# Changes to a minibinder against an ABM domain-containing protein

The target is an ABM domain-containing protein: MISIVTKWWHVEGRRDEAVAALKDLVEQVKKGEPDTYMYCLHTAVVDGSLPPPTRNEVIFVGAWKDRKAFDDHRDGKLFQDWLAQHLHLFVQNGGKLYVSAEFADRFTGFVRGEAIGTV

The starting binder is: SLPARLRVDAEQAVRLFLAERGERLVSAELRLEPKEASIVIKVASGTYYEITARPGIVAISKVNR

In silico complex, binder last:
Amino acid sequence: MISIVTKWWHVEGRRDEAVAALKDLVEQVKKGEPDTYMYCLHTAVVDGSLPPPTRNEVIFVGAWKDRKAFDDHRDGKLFQDWLAQHLHLFVQNGGKLYVSAEFADRFTGFVRGEAIGTV
Amino acid sequence: SLPARLRVDAEQAVRLFLAERGERLVSAELRLEPKEASIVIKVASGTYYEITARPGIVAISKVNR
């Protein structure tokens, strides 16, 4: 199982549109990608965070069955079509979505059922 | 070609990343795949980063070397 933490940055002043687009993405992934095990998006909690985030950060925490399942999500039509429709809501590098990514192998931990399936 | 365009995107992303962080480049290694261009860089602090360009996305991650 592979975990990823990424940061995206929405365009300043377009947070509500970015959040709405991301909610739609989450629903599509939930329905369409059974090998995507966790797909949670967060806005930053500025107070108490270290290093301090910017207000336009979106923090993504996800988990997949394996690296192939993640690659299939990233390169798949579902995500790519969504991205093409909504790219203008996010900070770009050379016309591409700008993302920072940390990949992790889970060596221990748990997820309680109460934490899953609610926004 | 797609790989050639992705390489340009990855090189641009490296340049912008280094400028934003004020980091000095020590080394860079390019890897090209049919749908991916990756550049692994080492900066003066000794940290390694991988900058990857794919259709629609530029991703940056810290890597161990």
């Amino acid at each position: 199982m592979i975990s990823i933490v990424t940061k995206w940055w929405h365009v300043e002043g377009r947070r509500d549109e970015a959040v709405a687009a991301l909610k739609d993405l989450v629903e599509q992934v939930k329905k369409g990608e059974p090998d995507t095990y966790m797909y949670c998006l967060h806005t930053a909690v500025v107070d108490g965070s270290l290093p301090p985030p910017t207000r336009n950060e979106v923090i993504f925490v996800g988990a997949w069955k394996d690296r192939k399942a993640f690659d299939d999500h990233r390169d798949g039509k579902l995500f790519q079509d969504w991205l093409a429709q909504h790219l203008h809501l996010f900070v770009q590098n050379g016309g591409k979505l700008y993302v920072s990514a940390e990949f992790a192998d889970r060596f221990t931990g748990f997820v309680r059922g109460e934490a899953i399936g609610t926004v | 070609s797609l790989p050639a365009r992705l390489r340009v995107d990855a090189e641009q992303a490296v340049r912008l990343f280094l400028a934003e962080r004020g980091e000095r480049l020590v080394s860079a290694e390019l890897r090209l795949e049919p749908k991916e261009a990756s550049i692994v860089i080492k900066v003066a602090s000794g940290t390694y980063y991988e900058i990857t360009a794919r259709p629609g996305i530029v991703a940056i991650s810290k890597v161990n070397r």

All structures and binding effects described here are computed, not measured.

Trial 1. The Val58Ile variant of the binder is predicted to engage the target more strongly than the starting design. On binder strand 4, Val58 rests against target Lys96 and forms backbone hydrogen bonds with Leu97 and Val99. Isoleucine keeps these contacts and also reaches target Asn93. That extra packing may explain the gain, although binder Ile57 loses contact with target Phe79 and Leu83. The variant becomes the running best.

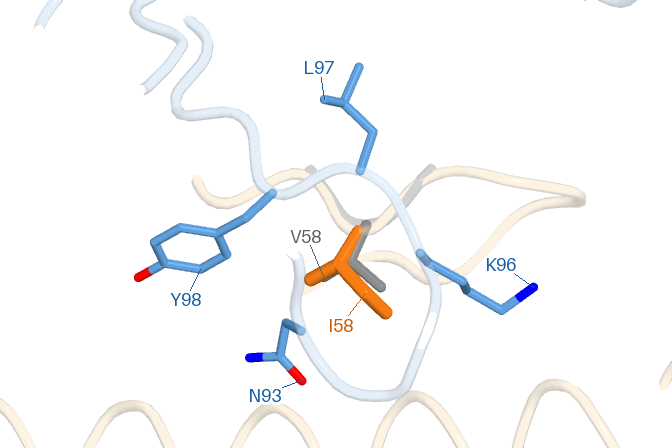
Val58Ile, with the old side chain in gray, the new one in orange, and target Asn93, Lys96, Leu97 and Tyr98 in blue. The close-ups each come from a single predicted structure, whose polar contacts are dashed; some don't hold up in repeat predictions, and the text doesn't count them.

Trial 2. In this model, Ala13Met appears to leave the binder worse at binding the target. Ala13, on binder helix 1, only grazes target Asn93, and the methionine variant cannot be placed reliably on the target. There may be too little room for a long side chain, and alanine stays.

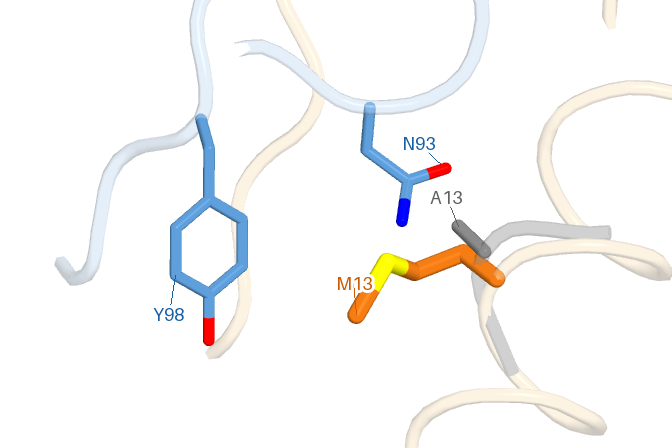
Ala13Met beside target Asn93 and Tyr98.

Trial 3. The predicted affinity of the Glu20Asn variant, set against the running best, comes out far behind. Glu20, also on binder helix 1, makes only glancing contact with target Tyr98, and the variant yields no dependable complex. So faint a contact does not explain so large a loss, though removing the negative charge may matter. The change is dropped.

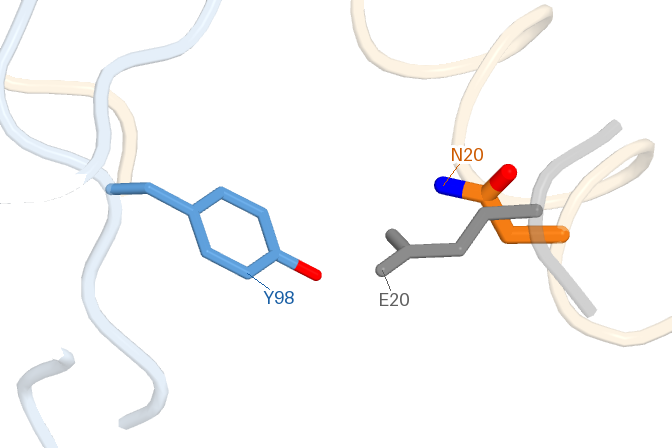
Glu20Asn with target Tyr98.

Trial 4. Following Gly56Gln, the binder is expected to bind less tightly than the running best. In the binder loop before strand 4, either residue makes a backbone hydrogen bond with target Leu97. Binder Pro55 gains a backbone hydrogen bond to target Lys96, and binder Ile57 regains target Leu83, so the contacts leave the decline unexplained. Glycine is retained.

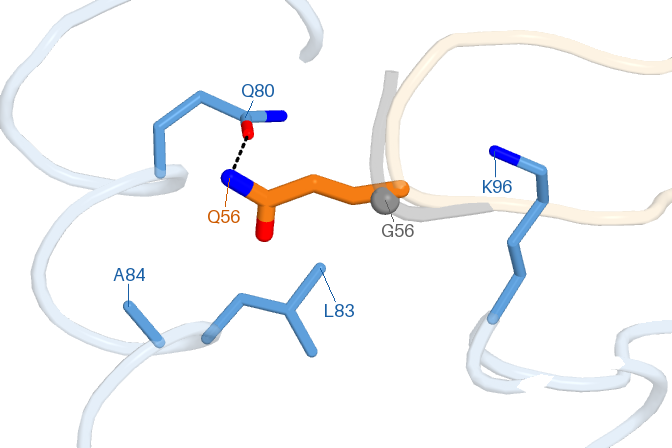
Gly56Gln among target Gln80, Leu83, Ala84 and Lys96.

Trial 5. In modelled binding, the Ile60Trp variant is greatly improved. On binder strand 4, Ile60 lies against target Tyr98 and pairs its backbone with Val99 and Ala101. Tryptophan preserves all of this and extends the packing to target Ser100. Its broad aromatic ring probably covers more of the target strand than isoleucine can. Trp60 joins Ile58 in the running best.

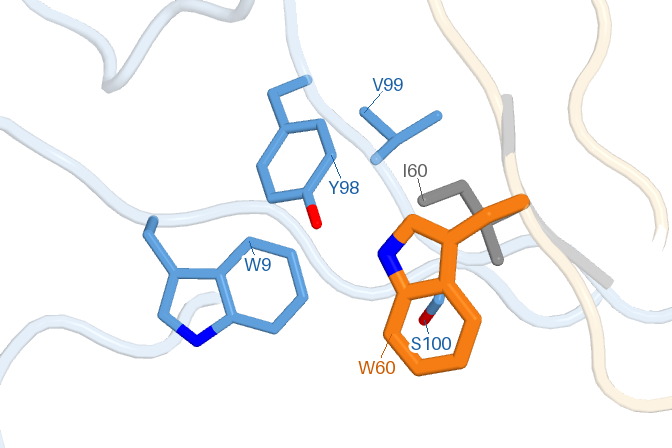
Ile60Trp with target Trp9, Tyr98, Val99 and Ser100.

Trial 6. The bottom line on Ala59Met is poorer predicted binding. Binder Ala59, between those two strand residues, just brushes target Val99 and Ala101, whereas methionine presses against Arg74, Val99 and Phe103. Added contact need not help, and fitting a longer side chain here may strain the paired strands. The running best keeps alanine.

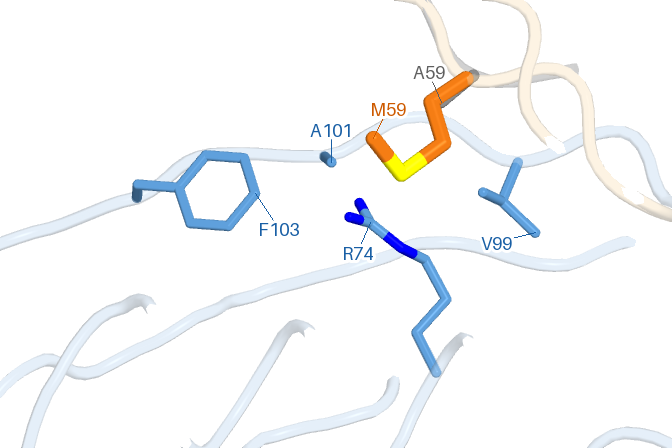
Ala59Met among target Arg74, Val99, Ala101 and Phe103.

Trial 7. The Glu20Asp variant is computed to engage the target about as strongly as the running best. Binder Glu20 by now forms a hydrogen bond with target Tyr98, while the shorter aspartate has no lasting target contact. The bond therefore seems dispensable. The contrast with asparagine suggests that negative charge matters more than reach, although that trial uses an earlier binder. Glu20 stays.

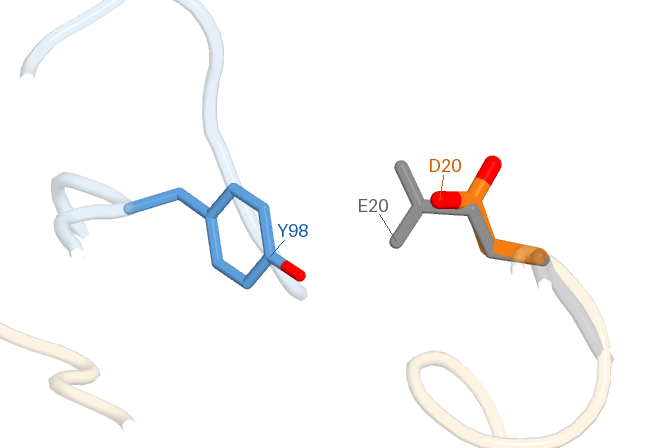
Glu20Asp with target Tyr98.

Trial 8. In this model, Leu16Asp appears to leave the binder little better or worse at binding. Leu16, on binder helix 1, leans on target Asn93, and aspartate forms a hydrogen bond to the same residue. An asparagine can offer both a packing surface and a polar partner, so one contact plausibly substitutes for the other. The change is not carried forward.

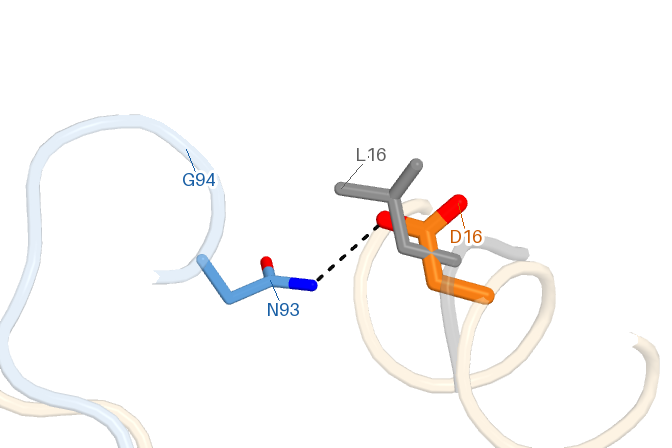
Leu16Asp beside target Asn93 and Gly94.

Trial 9. With Ile57Tyr and Ala59Ile together, predicted affinity comes out far behind the running best. On binder strand 4, Tyr57 keeps isoleucine's contact with target Arg74 and adds Leu97. Ile59, like alanine, skims target Val99 and Ala101, and now Arg74 too. Between them, binder Ile58 loses the packing it has in the running best against target Tyr98. Extra bulk may unsettle the strand, but neither change can be blamed alone. Both are dropped.

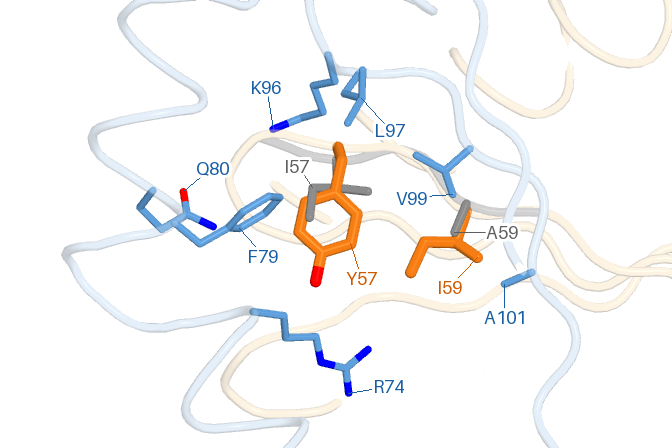
Ile57Tyr and Ala59Ile with target residues including Arg74, Leu97, Val99 and Ala101.

Trial 10. Following Ile57Thr, the binder is expected to hold the target far less tightly. Binder Ile57 sits against target Arg74, and with threonine no trustworthy bound arrangement emerges. Threonine retains the branching that suits a strand but is smaller and more polar, which suggests that this position depends on hydrophobic surface. Isoleucine remains.

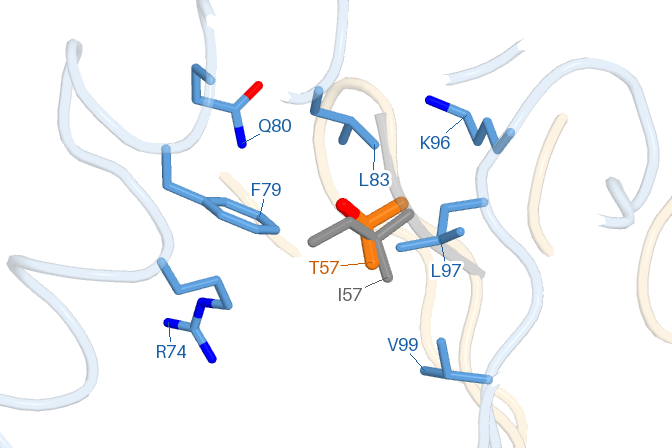
Ile57Thr overlaid on the earlier design's pose, with target residues including Arg74, Phe79, Leu83 and Leu97.

Trial 11. For the variant combining Gly56Thr and Ser61Arg, predicted binding is improved. Binder Thr56 keeps glycine's backbone bond to target Leu97 and adds both packing and a hydrogen bond with Gln80, on a target helix. On binder strand 4, Ser61 lightly touches target Ala101, and arginine only skims Ala101 and Glu102. Binder Pro55 also gains a backbone hydrogen bond to target Lys96, and binder Ile57 now meets target Leu97. Threonine's short polar side chain may suit Gln80, but the trial does not separate the two changes. Both enter the running best.

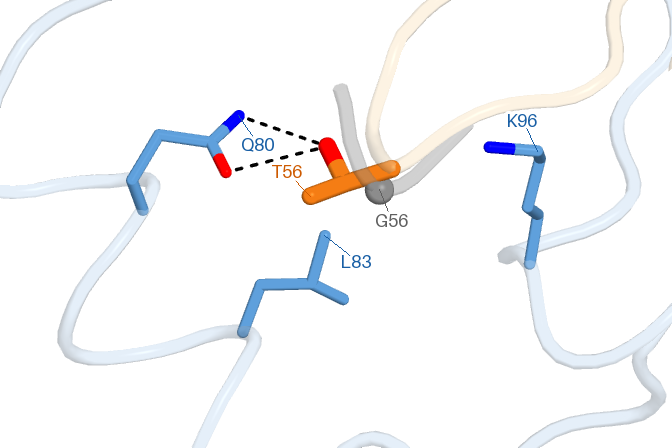
Gly56Thr with target Gln80, Leu83 and Lys96.

Trial 12. The bottom line on Ala13Leu is much poorer computed binding. Binder Ala13 still makes only marginal contact with target Asn93, and the leucine variant finds no convincing position on the target. Together with the methionine result, this points to a helix site that needs a small side chain. Alanine is kept.

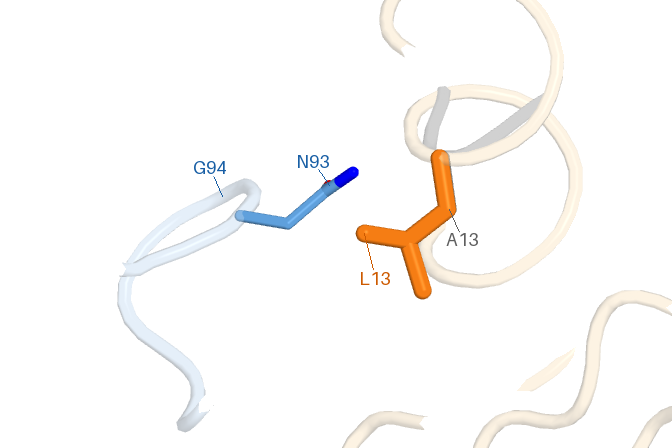
Ala13Leu overlaid on the earlier design's pose, beside target Asn93 and Gly94.

Trial 13. The variant carrying Asp9Tyr and Ile58Tyr is predicted to engage the target far less strongly than the running best. Asp9, on binder helix 1, packs against target Lys96 and forms a salt bridge with it, while binder Ile58 nestles among target Asn93, Lys96 and Tyr98. The variant's placement is too uncertain to show new contacts. Lost charge, crowding by a large ring at position 58, or both could be responsible. Neither change is kept.

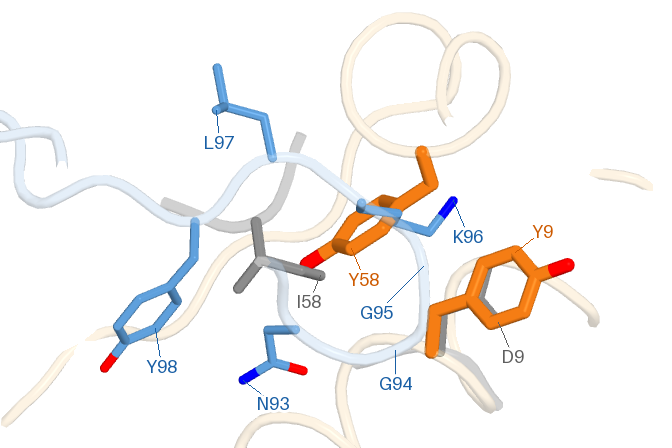
Ile58Tyr and Asp9Tyr overlaid on the earlier design's pose, with target Asn93 through Tyr98.

Trial 14. In this model, Leu16Tyr with Ile58Glu appears to leave the binder much worse at binding. Binder Leu16 and Ile58 both contact target Asn93, and replacing them gives no reliable complex. Glutamate might seem a partner for target Lys96, but putting a charge in isoleucine's packed site could be costly. The larger ring at position 16 could also contribute. Both changes are discarded.

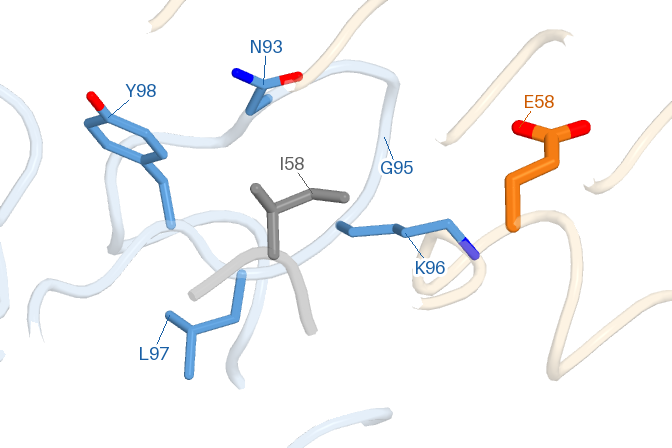
Ile58Glu overlaid on the earlier design's pose, with target residues including Asn93, Lys96 and Tyr98.

Trial 15. The computed affinity of the Asp9Gln variant, set against the running best, comes out about even. Binder Gln9 still lies against target Lys96, with a hydrogen bond replacing the salt bridge. A neutral polar partner is apparently enough for this lysine. Asp9 stays.

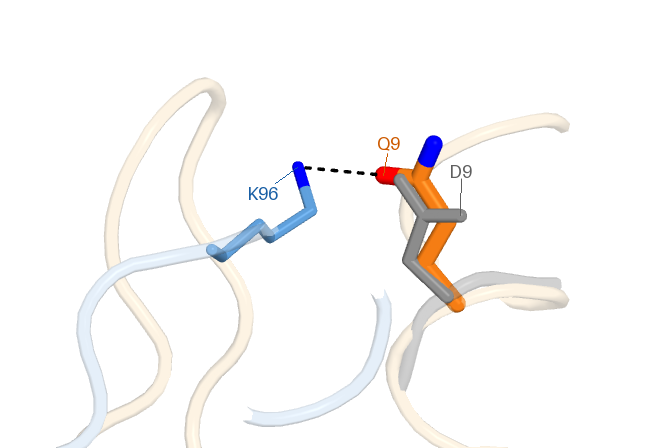
Asp9Gln beside target Lys96.

Trial 16. Following Arg54Ser, the binder is expected to bind about as tightly as the running best. Arg54, on binder strand 3, forms a salt bridge with target Asp75 but lies against the like-charged Arg74. Serine removes both charge interactions while keeping contact with target Arg74 and the backbone hydrogen bond to Lys96. Binder Glu36 gains a salt bridge with target Arg74, and binder Ile57 reaches target Phe79. The gains and losses may cancel, and Arg54 is retained.

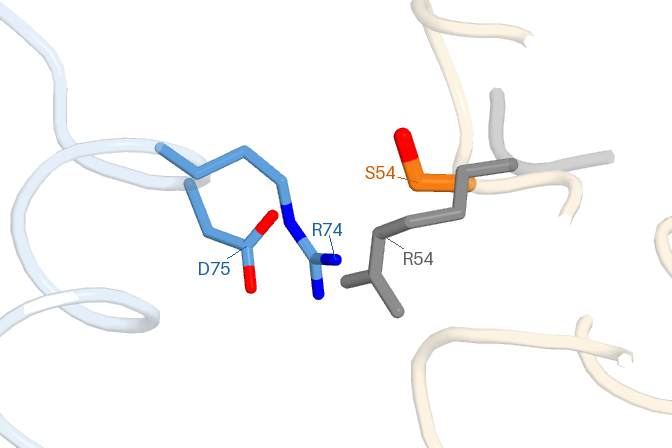
Arg54Ser with target Arg74 and Asp75.

The best design overall carries Gly56Thr, Val58Ile, Ile60Trp and Ser61Arg. It is predicted to bind far better than the starting design, and its interface is modelled with confidence.

Its sequence is: SLPARLRVDAEQAVRLFLAERGERLVSAELRLEPKEASIVIKVASGTYYEITARPTIIAWRKVNR

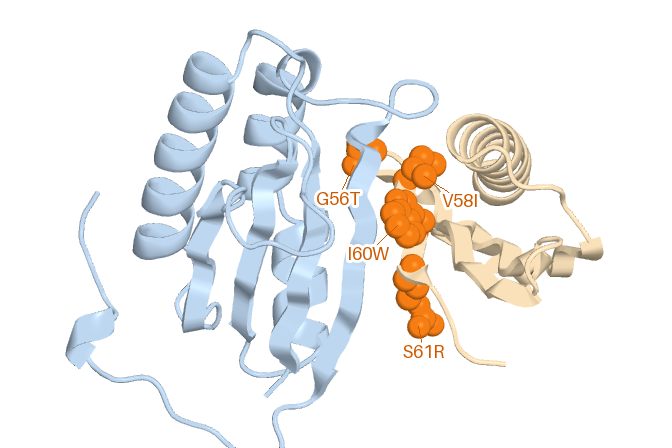
The whole final complex, with the target in pale blue, the binder in pale orange and the side chains that differ from the start as orange spheres.

The predictions favor a binder that pairs its backbone, at positions 56, 58 and 60, with target Leu97, Val99 and Ala101. Along this stretch they favor isoleucine at 57 against target Arg74 and Leu97, isoleucine at 58 among Asn93, Lys96 and Tyr98, and tryptophan at 60 over Tyr98 and Ser100. In the final model, binder Trp60, Glu20 and Arg21 also form hydrogen bonds with target Tyr98. Binder Thr56, facing target Gln80, is favored in combination with binder Arg61.

The surrounding binder positions allow more choice. Predicted binding holds with aspartate or glutamine at 9, leucine or aspartate at 16, either acidic residue at 20, and arginine or serine at 54. The predictions argue against bulky replacements for alanine at 13 or 59, asparagine at 20, glutamine at 56 and threonine at 57. Tyrosine at 9, 16 or 57, isoleucine at 59, and tyrosine or glutamate at 58 also call for caution, though each is tested only alongside another change.